User: The target is a dinitrogenase iron-molybdenum cofactor biosynthesis domain-containing protein from Clostridia: MGCIAVKVAIAKWENSISPLFDVSRELLVAEVERGQAITRRLVRFVEGDWFSRIEQVVNQGVETLICGGISDFYYRHLLARGIRVIPWVTGEVEEVLQAFGQNELSGKKFAMPGSGRWRRRCRGGW

The starting binder is a nanobody, numbered sequentially along its chain: QVQLQESGGGLVQPGGSLRLSCAASGSGVIILLMGWYRQAPGKQREQVATIDYNGKEYYADSVKGRFTISRDNAKNTVYLQMNSLKPEDTAVYYCNAFYRAPSGSSGLSWGQGTQVTVSS

Folding the sequences together gives this model.
């Protein structure tokens, strides 16, 4: 098997996962190869409607969005655009990114408070 | 499904203080996050502070050390204590609540906003 980089977006607030995707202002876009983040780029959302917000994520070319809370509205629209969404994540951005690369993001320390059964329902096989 | 009522805005001199309140009501919901956002004329709505169910607090850099968010879970009420106010803090302040409905779906509700004016 060749080494394949996966592109992931993380909705962030400073050094932390943003508690709510719907209103977060920043994405960290990273390429992850063999469990290591090899690139990082900061993207700031430009003001617009809900469609513009979806397009700004899609235009990053990411396979996966990692976020905290997310309304069902945004969740469904991102899924419809072929983006896998890993919601209900909390923690420091770099720890979360490392855990994603090691396939350890399902650990309890990354679970947003109060999200237990919702998080299992939304992960799609995690 | 969740209704929000802000209060506590007003006119205050630079250096002054205000305390905003936001009470949430809704049958059978679990409120996972409550937060404060603000919008000045001609500008984007920006995050000010958010507090989660366990009391973890998030602040914008521009308000750290001056503003404190707190939550009374028994009343489903969030507060924003605003100290050392500056003219740049002038905005309409909006409360929101991110919740899970009894159906299991998630949603976001916004309040109608309360004006804060820091002048003279």
């Amino acid at each position: 098997m060749g080494c394949i980089a996966v592109k992931v977006a993380i909705a962030k607030w400073e050094n932390s996962i943003s508690p709510l995707f719907d209103v977060s202002r920043e994405l960290l876009v990273a390429e992850v190869e063999r469990g290591q983040a090899i690139t990082r780029r900061l993207v700031r959302f430009v003001e617009g409607d809900w469609f513009s917000r979806i397009e700004q994520v899609v235009n990053q070319g990411v396979e996966t969005l990692i976020c905290g809370g997310i309304s069902d509205f945004y969740y469904r629209h991102l899924l419809a655009r072929g983006i896998r969404v890993i919601p209900w994540v909390t923690g420091e951005v770099e720890e979360v990114l490392q855990a994603f690369g090691q396939n350890e993001l399902s650990g309890k320390k990354f679970a947003m408070p109060g999200s237990g059964r919702w998080r299992r329902r939304c992960r799609g096989g995690w | 499904q969740v209704q929000l009522q802000e209060s506590g805005g007003g006119l205050v001199q630079p250096g002054g203080s205000l305390r905003l309140s936001c009470a949430a009501s809704g049958s059978g919901v679990i409120i996972l996050l409550m937060g404060w956002y603000r919008q000045a004329p001609g500008k984007q709505r920006e995050q000010v502070a958010t507090i989660d169910y366990n009391g973890k607090e998030y602040y914008a850099d521009s308000v750290k050390g001056r503003f404190t968010i707190s939550r009374d879970n028994a009343k489903n009420t969030v507060y924003l204590q605003m100290n050392s106010l500056k003219p740049e803090d002038t905005a309409v302040y909006y409360c929101n609540a991110f919740y899970r409905a009894p159906s299991g779906s998630s949603g976001l509700s916004w309040g109608q906003g309360t004006q804060v004016t820091v002048s003279s």

Where do they meet?

Expert: Mostly on target loops. Binder F98 lies against target L20, G69, I70, S71 and W88, binder L33 against target P19, L20 and M112, and binder Y58 against target W13 and P19. All structures and outcomes here are computed, not measured.

User: What does Y59I do to binding?

Expert: Predicted binding becomes stronger, making this the incumbent. This CDR2 position loses its backbone hydrogen bond to target W13, and binder K64 loses a salt bridge to target E14. Neither loss explains the gain.

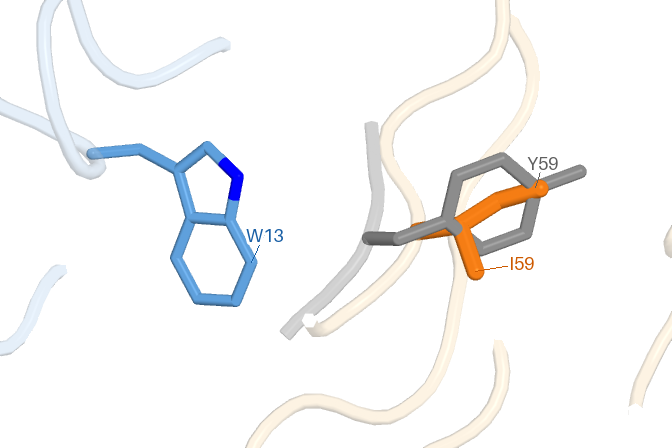
Y59I beside target W13, with the old side chain gray, the new one orange and the target blue. Each close-up shows one of several predicted models, with close polar atoms joined by dashes; the text counts only contacts that most of the models share.

User: Is the incumbent improved by L33M+Y58I?

Expert: It appears not; predicted binding worsens. In CDR1, M33 keeps target P19 but loses L20, while I58 in CDR2 still meets target W13 and P19. This trial cannot separate their effects.

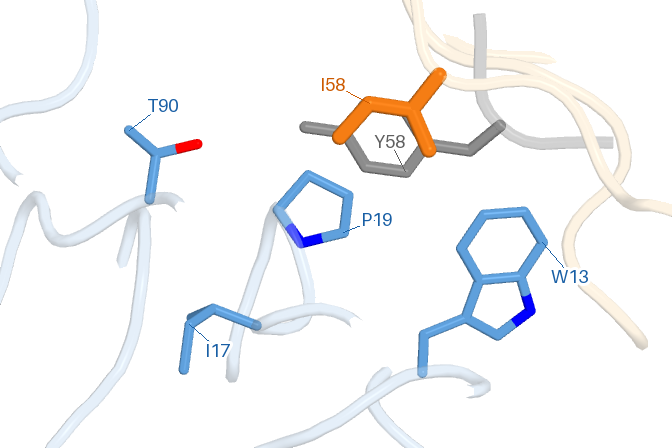
Y58I with target W13, I17, P19 and T90.

User: Suppose R100N is introduced. What happens?

Expert: Little change is predicted. The CDR3 arginine only grazes target W88 and S115, and asparagine makes no lasting contact, so there seems little to lose.

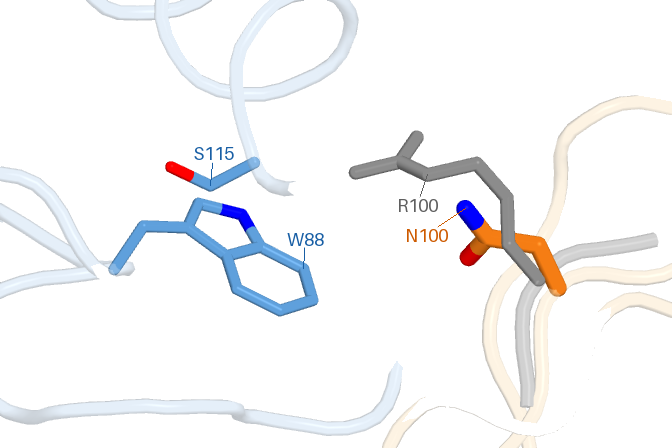
R100N with target W88 and S115.

User: Would L33F+Y58F make the binder better?

Expert: Probably not; the prediction is far worse. Binder position 33 keeps target P19 but trades L20 for W88, and binder F58 still meets target W13 and P19. A bulky ring at 33, the missing hydroxyl at 58, or both may be responsible.

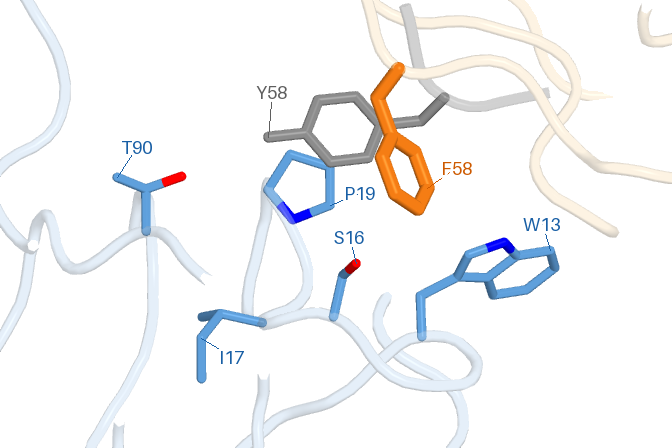
Y58F with target W13, S16, I17, P19 and T90.

User: Relative to the incumbent, would S105N raise or lower binding?

Expert: Neither; binding is expected to stay about the same. This CDR3 residue goes from brushing target D72 to resting against it, apparently without benefit.

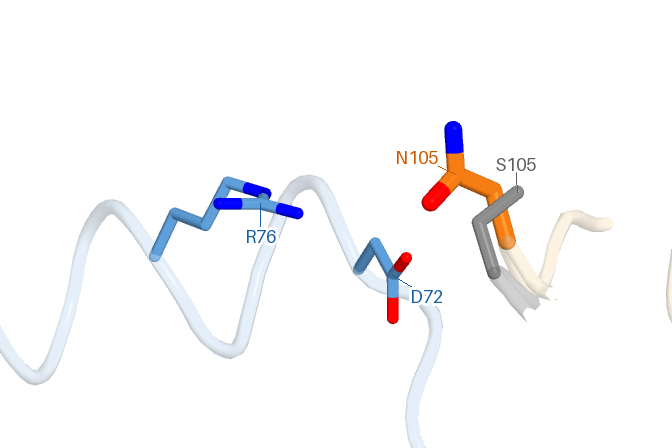
S105N with target D72 and R76.

User: What consequence does Y58I have alone?

Expert: Modelled binding becomes weaker. Both side chains touch target W13 and P19, but a flat aromatic ring probably fits tryptophan and proline better than branched isoleucine does.

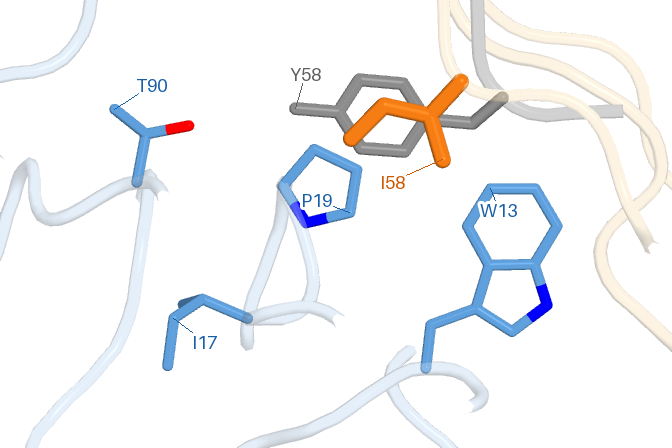
Y58I with target W13, I17, P19 and T90.

User: Is the binder improved by Y53E?

Expert: It appears not; the prediction hardly moves. The CDR2 tyrosine has no stable partner, and glutamate reaches target P113, which offers no charge to pair with.

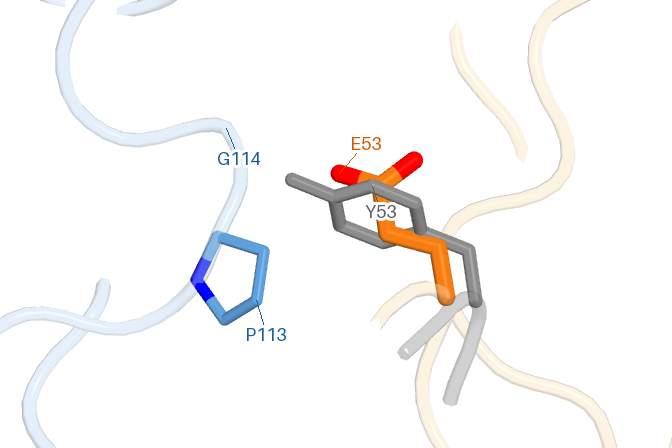
Y53E with target P113 and G114.

User: Suppose the binder carries S105D. What follows?

Expert: Little change in computed binding. Where serine only skims target D72, aspartate sits against that like charge and forms a salt bridge with target R76. Repulsion and attraction may cancel.

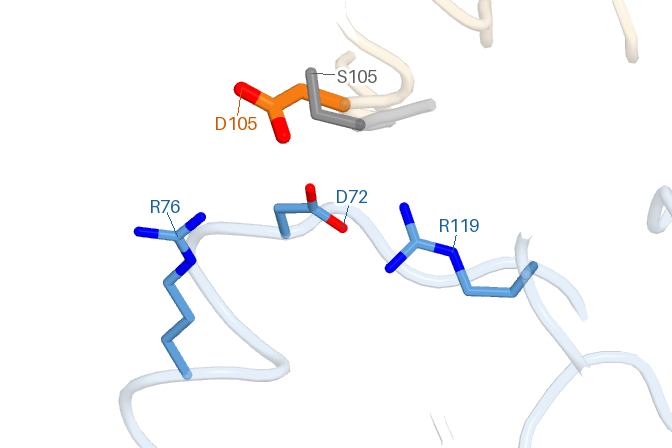
S105D with target D72, R76 and R119.

User: Would T50L make the binder better?

Expert: Probably not; it is predicted to be worse. The CDR2 threonine scarcely reaches target P19, whereas leucine lies against it. Added contact does not explain the loss, though the larger side chain may crowd this spot.

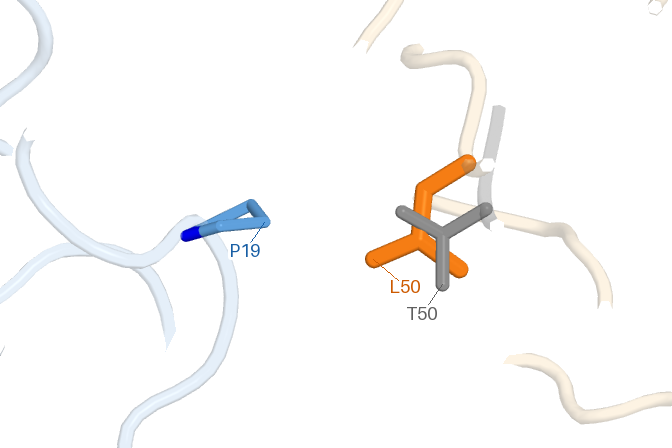
T50L with target P19.

User: Would Y53R+G107D be expected to raise or lower binding?

Expert: Raise it, by prediction, and both mutations join the incumbent. Unlike the tyrosine, R53 rests on target W126 and hydrogen-bonds to its backbone. In CDR3, position 107 gives up a faint contact with target S71. Binder I31 and M34 also gain target W126, and binder D52 gains target P113, while binder L108 loses target D22. Neither mutation is tried alone, so the credit belongs to the pair.

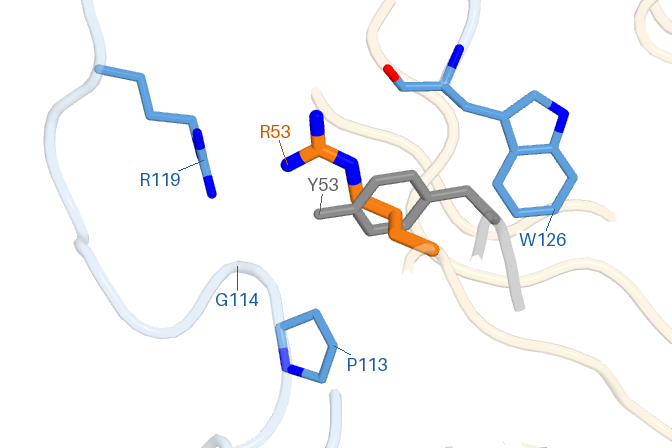
Y53R with target P113, G114, R119 and W126.

User: What effect does S106N have?

Expert: Predicted binding strengthens, and the mutation is carried forward. This CDR3 residue keeps its backbone-to-backbone hydrogen bond with target D72, adds another backbone hydrogen bond to it, and reaches target W88. The longer side chain may help seat the loop.

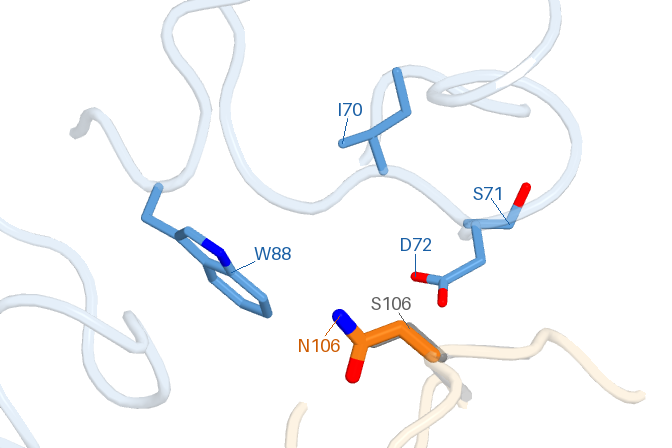
S106N with target I70, S71, D72 and W88.

User: Is the new incumbent improved by L32I?

Expert: It appears not; modelled binding is much the same. Either CDR1 side chain leans on target W88, suggesting that both hydrophobic shapes fit.

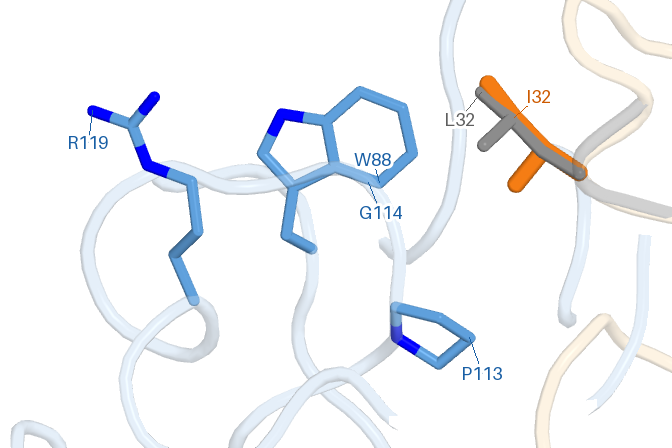
L32I with target W88, P113, G114 and R119.

User: Suppose K56H+L108P is introduced. What happens to binding?

Expert: It is expected to weaken. Position 56 in CDR2 only grazes target T90 either way. In CDR3, proline loses the leucine's packing against target L20 and D22, and binder L33 loses target L20 too. Uncovering L20 is a plausible cause, though neither mutation is isolated.

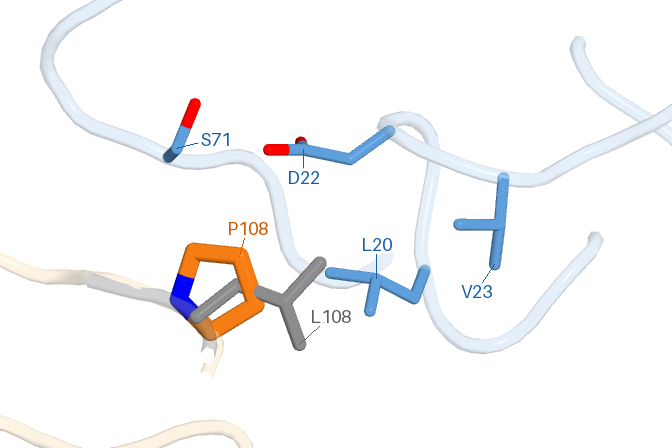
L108P with target L20, D22, V23 and S71.

User: Would I59H+N106H make the binder better?

Expert: Probably not; the computed result is worse. Binder H59 stays marginal to target W13 and E14, and binder H106 retains the contacts with target D72 and W88. Binder K56 gains a hydrogen bond to target T90, while binder D52 loses target P113. These shifts point clearly to neither mutation.

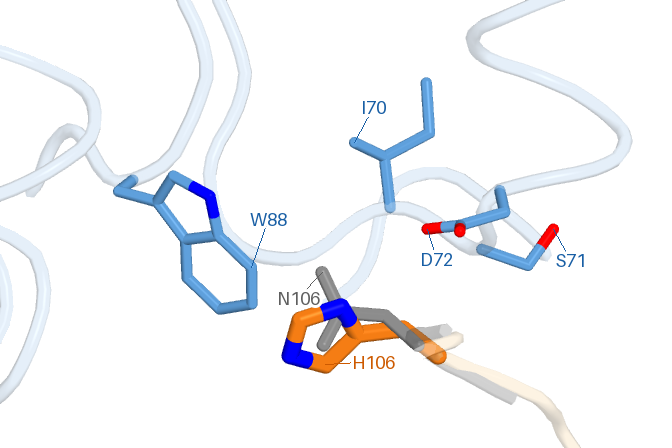
N106H with target I70, S71, D72 and W88.

User: Against the incumbent, would N54R raise or lower binding?

Expert: Neither; predicted binding stays about level. Both CDR2 side chains rest on target P113, and the added charge finds no evident partner.

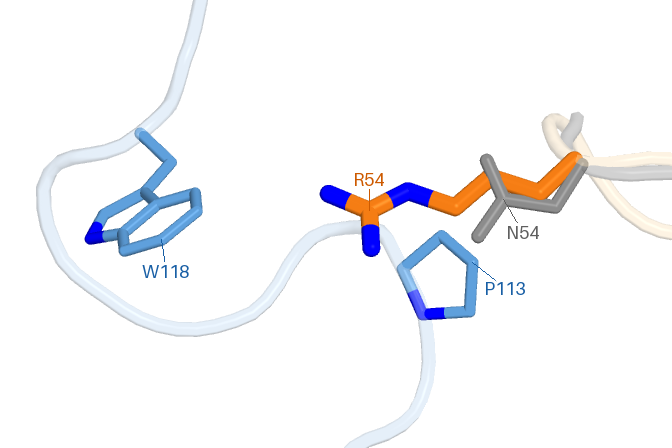
N54R with target P113 and W118.

User: Which design is best overall?

Expert: The one carrying Y53R+Y59I+S106N+G107D, which is predicted to bind far better than the start, with a confidently modelled interface: QVQLQESGGGLVQPGGSLRLSCAASGSGVIILLMGWYRQAPGKQREQVATIDRNGKEYIADSVKGRFTISRDNAKNTVYLQMNSLKPEDTAVYYCNAFYRAPSGSNDLSWGQGTQVTVSS

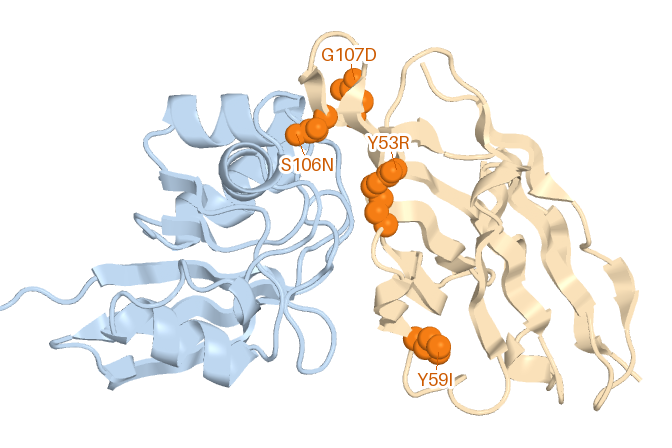
The final complex, with the target pale blue, the binder pale orange and the mutated side chains as orange spheres.

User: What does this target want from a binder?

Expert: The predictions favor hydrophobic cover for its loops. Binder L33, F98 and L108 gather around target L20, binder L32 and F98 meet target W88, and binder Y37 and W110 cover target V23, though no trial varies Y37, F98 or W110. Tyrosine is favored at binder position 58, where it lies against target W13 and P19 and, in the final model, hydrogen-bonds to target T90.

Around that core, they favor binder N106 against target D72 and W88, isoleucine at 59, and R53 together with D107, although target W126 is not among the final model's main contacts. Leucine or isoleucine serves at binder position 32, and the mutations tried at 54, 100 and 105 matter little.

They disfavor T50L and Y58I individually, and the pairs L33M+Y58I, K56H+L108P, I59H+N106H and especially L33F+Y58F. Extra contact alone is no guarantee of better predicted binding.